# Substitutions in a minibinder against Internalin

Target, Internalin from Gammaproteobacteria: MKHSLYWLSLSLTIFVLTGCEGYTYTFNQQPIFSPETLFSDFNIKDTALKSCVEQAIFDQNVTKSTQLTHLNCSNAGISKLAGLEIFTGLTHLNLNGNHLTEIKPLLFLSHIQVILLGANKHLLCSDAQLLANNMSGSIKLPTHCSK

Starting minibinder: LIEQIKQLIEKVKKAVKAFEQIKGKSAATKLALRKYQDLLKRLQLLLQIAQQKPDEDKEEIKKLIEAGKQQLKQIFEQYLRNRAREARGLPINN

This is the structural model for those sequences.
Amino acid sequence: MKHSLYWLSLSLTIFVLTGCEGYTYTFNQQPIFSPETLFSDFNIKDTALKSCVEQAIFDQNVTKSTQLTHLNCSNAGISKLAGLEIFTGLTHLNLNGNHLTEIKPLLFLSHIQVILLGANKHLLCSDAQLLANNMSGSIKLPTHCSK
Amino acid sequence: LIEQIKQLIEKVKKAVKAFEQIKGKSAATKLALRKYQDLLKRLQLLLQIAQQKPDEDKEEIKKLIEAGKQQLKQIFEQYLRNRAREARGLPINN
Repeated sequence: MKHSLYWLSLSLTIFVLTGCEGYTYTFNQQPIFSPETLFSDFNIKDTALKSCVEQAIFDQNVTKSTQLTHLNCSNAGISKLAGLEIFTGLTHLNLNGNHLTEIKPLLFLSHIQVILLGANKHLLCSDAQLLANNMSGSIKLPTHCSK
Repeated sequence: LIEQIKQLIEKVKKAVKAFEQIKGKSAATKLALRKYQDLLKRLQLLLQIAQQKPDEDKEEIKKLIEAGKQQLKQIFEQYLRNRAREARGLPINN
């Protein structure tokens, strides 16, 4: 079992990832810090959601709204999702254990593969079941909306 | 706002009809048609929900109408890029 092919593949992956982490240059013995600006052109009024999204943007070096693919905001105290609809690249969204009552912005996440909505005790089941019945991804509803 | 959703639905219906009538559909054409049909379905669901609560969430509905308009534009732009890729013998992007 030789690691040479593994190291070549890993090296290629590392070069791609380091390019996305805001690599810094040195110029005249002084660092020139010129990372791409993190994506900030969004309007989320729910402060818990905003904080979670900002952290995910930072962690994933997101510079465009379509680049945010994974968002874990479980048990964050989120009540409203307004503004989330612009992150059309989301494929995995964990919203377990929040205080959601409405989920209309999720209708516009066309690339979704997984949404977790468990333990949202006051979620409107009519909207949640419409979402689950009409989107292609795996949508996990709270038990009071089981179907 | 209900009328704005209805107007957007009509624009998407026209796109669906136009793409359904294309003969000998390439992969790019089939993908765009599927995306238009999905957008139409999502807008019809939005209309249904908005009609149940006409006076609530007006700012959220406005944002979702704008999101729908942007997705309509993006579907056609992606279609054009994919047609250009097909002309070069390249696989299409989703």

All structures and binding outcomes here are computer predictions, not measurements.

## Step 1: R42F and L64K

Binder R42, in helix 2, hydrogen-bonds to the target's L107 backbone, while L64, in helix 3, rests against target E85, K104, P105 and F108. What do R42F and L64K do together?

Prediction: The pair is computed to be unfavorable, with no reliable placement on the target. Burying a charge at position 64 may be costly, but either substitution could be responsible. The starting sequence remains the working design.

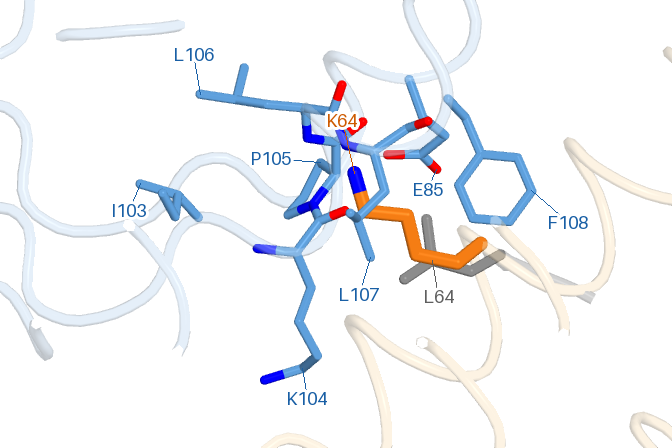
L64K overlaid on the earlier pose, with the old side chain gray, the new one orange and target residues, including E85, K104 and F108, blue. The close-ups each come from a single predicted structure, whose polar contacts are dashed; some don't hold up in repeat predictions, and the text doesn't count them.

## Step 2: D57E and A67T

Binder loop residue D57 forms a salt bridge with target K104 near the like-charged E102, and binder A67, in helix 3, grazes target E85. How do D57E and A67T fare?

Prediction: They are predicted to be deleterious and are dropped. The binding mode becomes uncertain, so contacts cannot explain why.

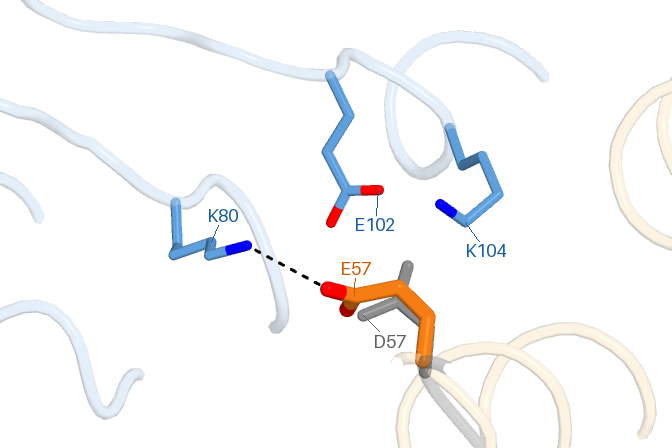
D57E with target K80, E102 and K104.

## Step 3: E60Y

In helix 3, binder E60 lies against target K104 and P105, pairing with the lysine's charge. What follows from E60Y?

Prediction: The substitution is computed to be unfavorable and yields no dependable complex. Losing the salt bridge or fitting a bulky ring may be the cost. E60 stays.

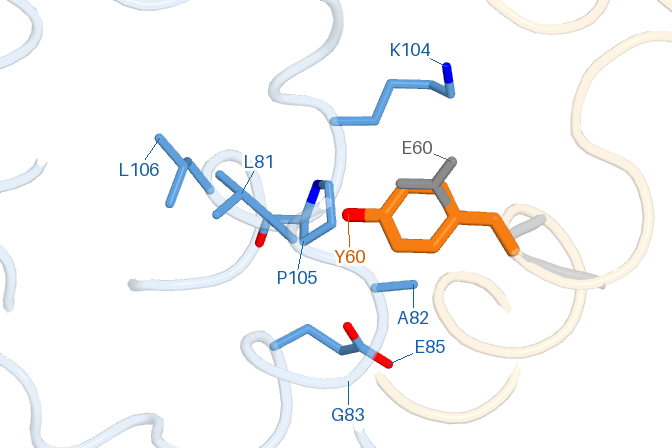
E60Y overlaid on the earlier pose, with target A82, E85, K104 and P105.

## Step 4: R42A and L45V

Besides its hydrogen bond, binder R42 touches target S110 and M135. A turn along helix 2, L45 meets target L107, L130 and N134. What happens with R42A and L45V?

Prediction: The pair is predicted to be neutral and is not adopted. A42 touches target L107, V45 keeps the leucine's partners, and binder L39 gains target F108. New nonpolar contacts may offset those the arginine made.

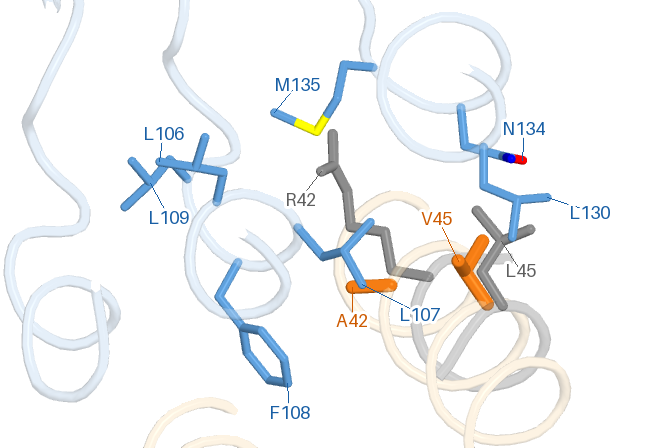
L45V and R42A with target L107, F108, L130 and N134.

## Step 5: L45E

Binder L45 sits against target L107, L130 and N134. What is the effect of L45E?

Prediction: It is predicted to be deleterious, leaving the binder without a well-defined position. This leucine-rich patch probably accepts leucine or valine more readily than a carboxylate, which must shed water to enter. L45 stays.

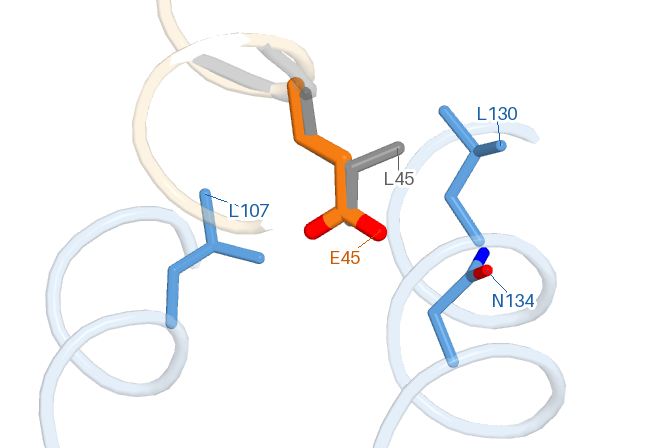
L45E overlaid on the earlier pose, with target L107, L130 and N134.

## Step 6: L46Y and K63Q

Binder L46, in helix 2, contacts target F108, and binder K63, in helix 3, hydrogen-bonds to the target's N43 backbone. How does a variant with L46Y and K63Q compare?

Prediction: It is computed to be unfavorable and is set aside. With no trustworthy complex, the two effects cannot be told apart.

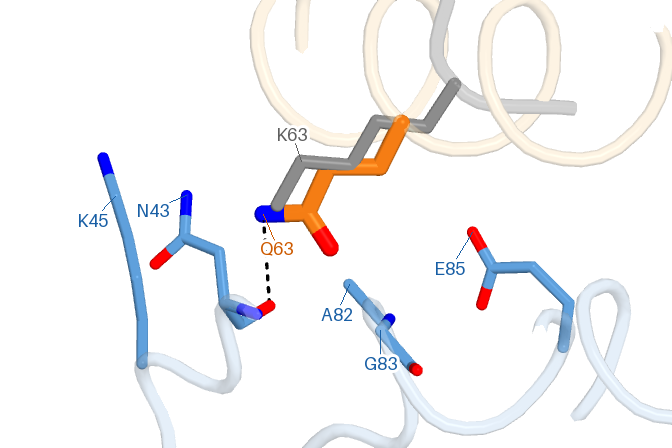
K63Q with target N43, K45 and E85.

## Step 7: R42A and Q48L

Binder R42 reaches target L107, S110 and M135, while binder Q48, also in helix 2, only brushes target L130. What comes of R42A with Q48L?

Prediction: The pair is predicted to be strongly beneficial, and both enter the working design. The binder shifts, setting A42 against target F108 and L48 against target L130. Binder D38 gains target S110, and binder L46 and I49 gain target L107. Binder L43 and L46 leave target F108, and binder K41 no longer rests on target N134.

A small residue at 42 and a nonpolar one at 48 may let helix 2 settle better. R42A was also part of the neutral pair in step 4, and neither substitution can be credited alone.

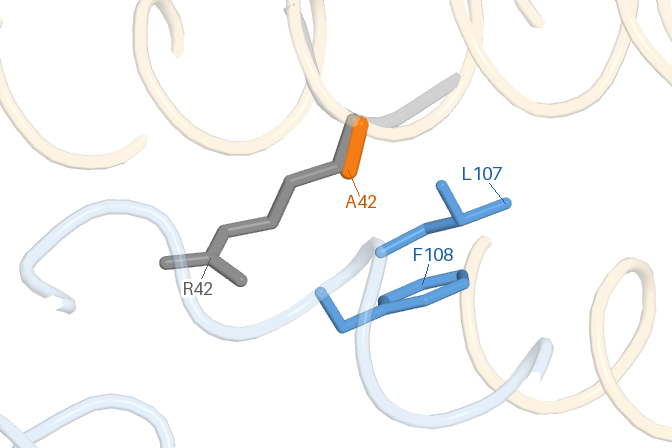
R42A with target L107 and F108, the old binder overlaid on the new pose.

## Step 8: E60R and Q71L

Binder E60 now engages target K104 through both a salt bridge and a backbone hydrogen bond. Further along helix 3, Q71 lies against target F108. What do E60R and Q71L do?

Prediction: They are computed to be strongly unfavorable, with no reliable binding mode, and are dropped. Arginine may repel target K104, although Q71L could contribute.

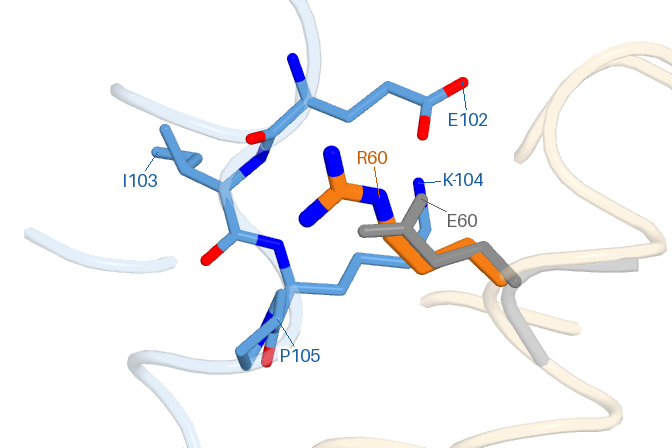
E60R overlaid on the earlier pose, with target E102, K104 and P105.

## Step 9: L64R and Q70V

Binder L64 nestles among target E85, K104, P105 and F108, whereas binder Q70, in the same helix, has no consistent partner. How do L64R and Q70V fare?

Prediction: The pair is predicted to be strongly deleterious, gives no convincing complex and is not kept. Together with step 1, this suggests that position 64 resists a positive charge, though neither step isolates it.

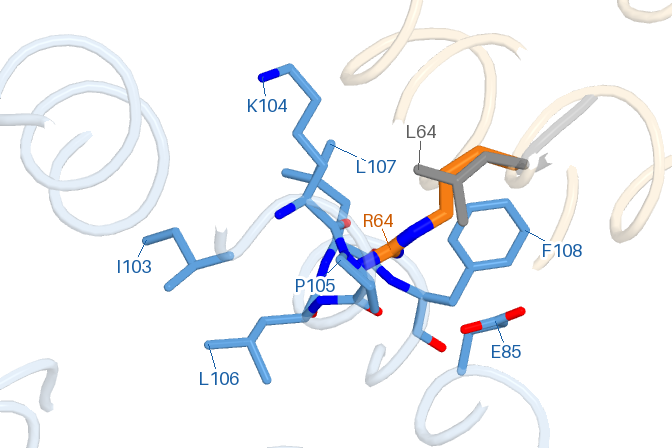
L64R overlaid on the earlier pose, with target E85, K104, P105 and F108.

## Step 10: I61V

Binder I61, in helix 3, leans on target K104. What happens when I61V shortens it by one carbon?

Prediction: The change is computed to be unfavorable, so I61 stays. Valine still touches target K104, and the contacts leave the difference unexplained.

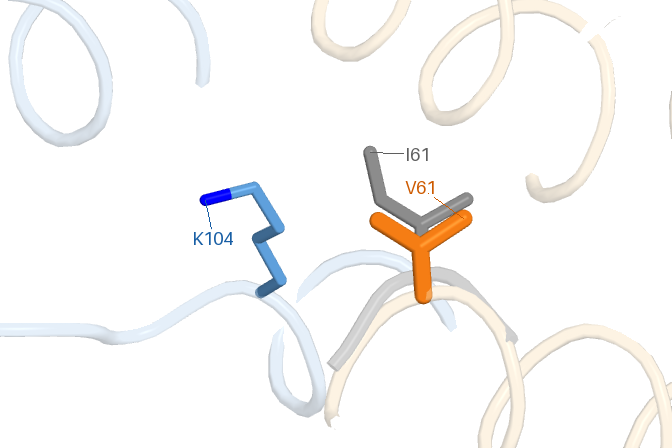
I61V with target K104.

## Step 11: A42W

Binder A42 lies against target F108. What is the effect of A42W?

Prediction: Tryptophan is predicted to be strongly deleterious, and the binder's placement becomes uncertain. The site probably lacks room for a large, rigid ring, whereas the original arginine could bend. A42 stays.

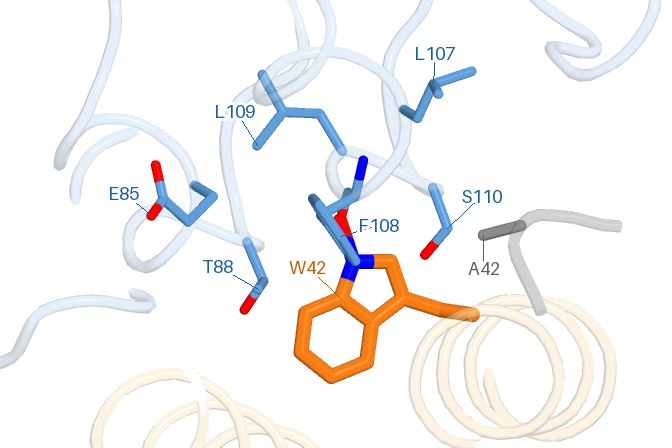
A42W with target T88, L107, F108 and S110.

## Step 12: A67F

In the working design, binder A67 rests on target E85. What follows from A67F?

Prediction: Phenylalanine is computed to be favorable and is carried forward. It keeps target E85 and also reaches I86 and F108, probably covering nonpolar surface that alanine left open. Binder L43 regains target F108, and binder D57 moves away from the like charge of target D127. Binder E60 and L64 lose their packing against target E102 and P105, respectively.

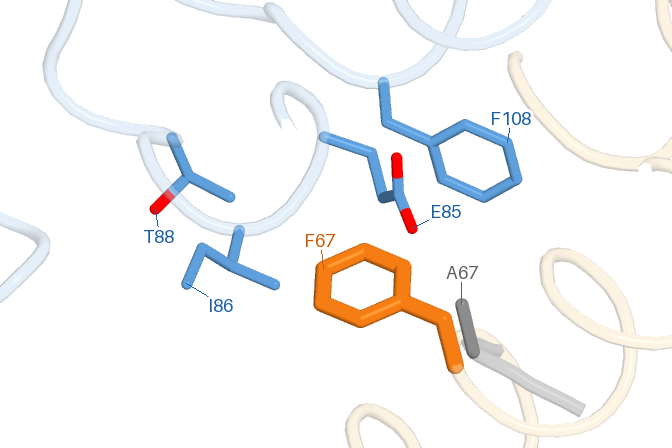
A67F with target E85, I86, T88 and F108.

## Step 13: K63Q

Binder K63 now only skims target K45. How does K63Q fare on its own?

Prediction: It is predicted to be beneficial and joins the working design. Q63 hydrogen-bonds to target E85, a plausible source of the gain. Binder L39 picks up target F108, binder K41 again rests on target N134, and binder L46 trades target L107 for K104. Binder I49 loses target L107, and binder K53 loses a hydrogen bond to target S126.

This casts suspicion on L46Y in step 6, although the surrounding design differed there.

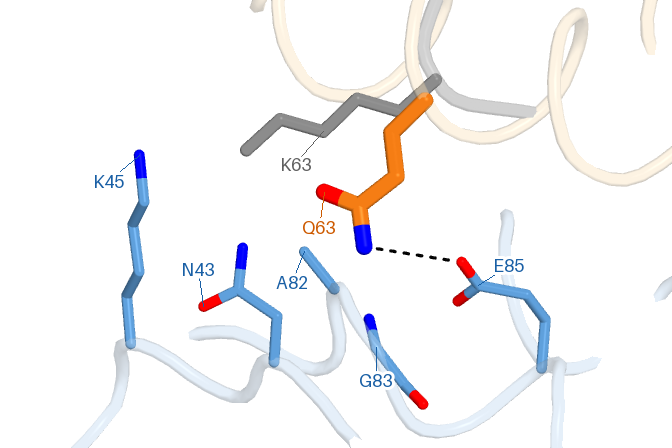
K63Q with target N43, K45 and E85.

## Step 14: K53I

Binder K53, in the loop between helices 2 and 3, forms a salt bridge with target D127. What does K53I do?

Prediction: It is computed to be strongly unfavorable, so K53 stays. Isoleucine makes only glancing contact with target S126 and D127, and this polar edge probably prefers a long, positively charged partner.

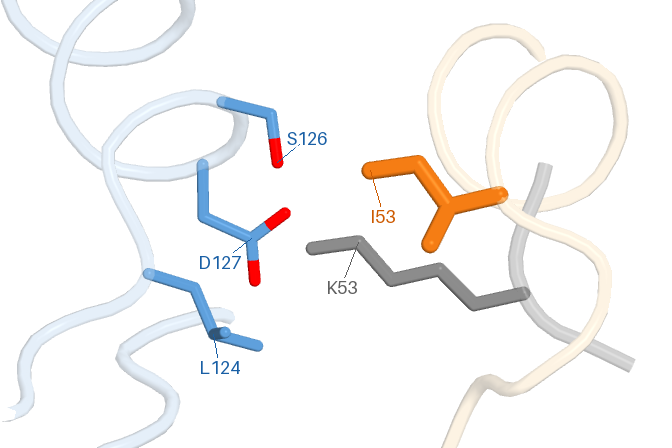
K53I with target L124, S126 and D127.

## Step 15: F67N and Q71E

Binder F67 covers target E85, I86 and F108, while binder Q71 now just grazes target T88. What comes of F67N with Q71E?

Prediction: The pair is predicted to be strongly deleterious and is dropped. N67 hydrogen-bonds to target E85 but loses I86 and F108, and E71 only brushes target T88 and F108. Binder Q63 loses its hydrogen bond. Elsewhere, binder K53 bonds to target S126 and binder D57 pairs with target K104.

New polar contacts apparently cannot replace the ring's packing, though the added charge at 71 may share the blame.

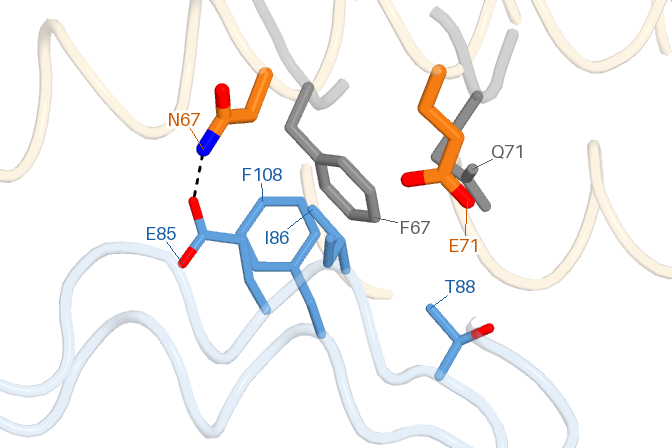
F67N and Q71E with target E85, I86, T88 and F108.

## Step 16: L45F and I49N

Along helix 2, binder L45 meets target L107, L130 and N134, and binder I49 meets target K104, D127 and L130. How do L45F and I49N fare?

Prediction: They are computed to be strongly unfavorable and are not kept. F45 retains target L107 and N134, and N49 hydrogen-bonds to target K104 and D127, but both lose target L130. Uncovering that leucine may be the cost, with neither substitution singled out.

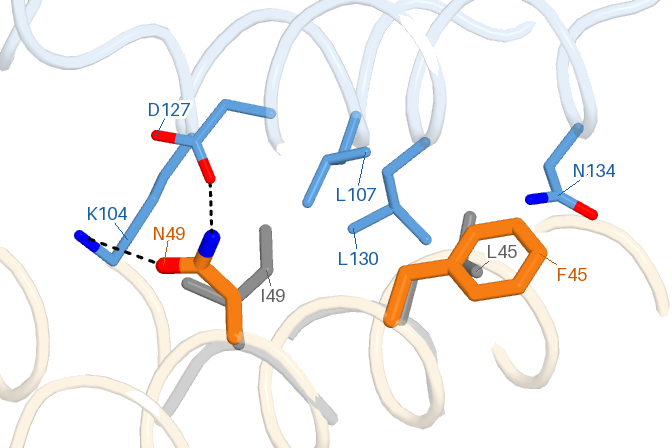
I49N and L45F with target K104, L107, D127, L130 and N134.

## Step 17: I49M and D55S

Binder I49 contacts target K104, D127 and L130, while binder loop residue D55 has no lasting target contact. What happens with I49M and D55S?

Prediction: The pair is predicted to be beneficial and is adopted. M49 keeps the isoleucine's partners and adds target L107, which binder L46 also regains. S55 hydrogen-bonds to target E102. Methionine's flexible reach and the removal of a negative charge near that glutamate may both help.

The salt bridges from binder K53 to target D127 and from binder E60 to target K104 disappear, so those bridges may not fully explain steps 3, 8 and 14.

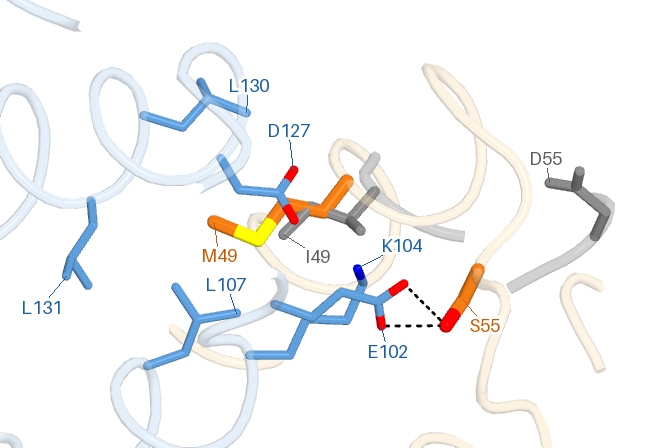
I49M and D55S with target E102, K104, L107, D127 and L130.

## The best design and what the target favors

The best design carries R42A, Q48L, I49M, D55S, K63Q and A67F. It is computed to be far more favorable than the start, with a confidently predicted interface.

Final sequence: LIEQIKQLIEKVKKAVKAFEQIKGKSAATKLALRKYQDLLKALQLLLLMAQQKPSEDKEEIKQLIEFGKQQLKQIFEQYLRNRAREARGLPINN

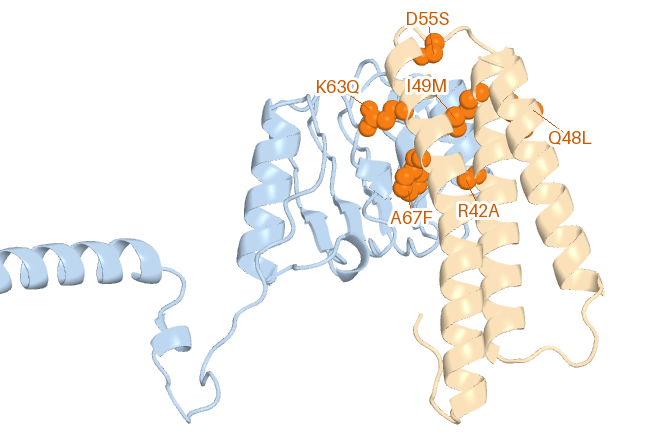
The final complex, with the target pale blue, the binder pale orange and side chains that differ from the start as orange spheres.

The predictions favor a nonpolar binder face over target L107, F108 and L130. Helix 2 supplies a small A42, leucines at 39, 43, 45 and 46, and a flexible M49. L48 arrived alongside A42 but is not among the final contacts. Helix 3 supplies L64 and an aromatic F67, and prefers isoleucine to valine at 61.

Around that face, the favored design uses polar side chains. Binder Q63 hydrogen-bonds to target E85, binder S55 to target E102, and binder K41 to the target's N134 backbone, while binder D57 pairs with target K80. The predictions also favor keeping binder K53 and E60 over the replacements tried.

They argue against a bulky ring at binder position 42 and a negative charge at 45. Paired substitutions add more tentative warnings against a positive charge at 60 or 64, aromatic residues at 45 or 46, and trading nonpolar packing for hydrogen bonds at 49 or 67.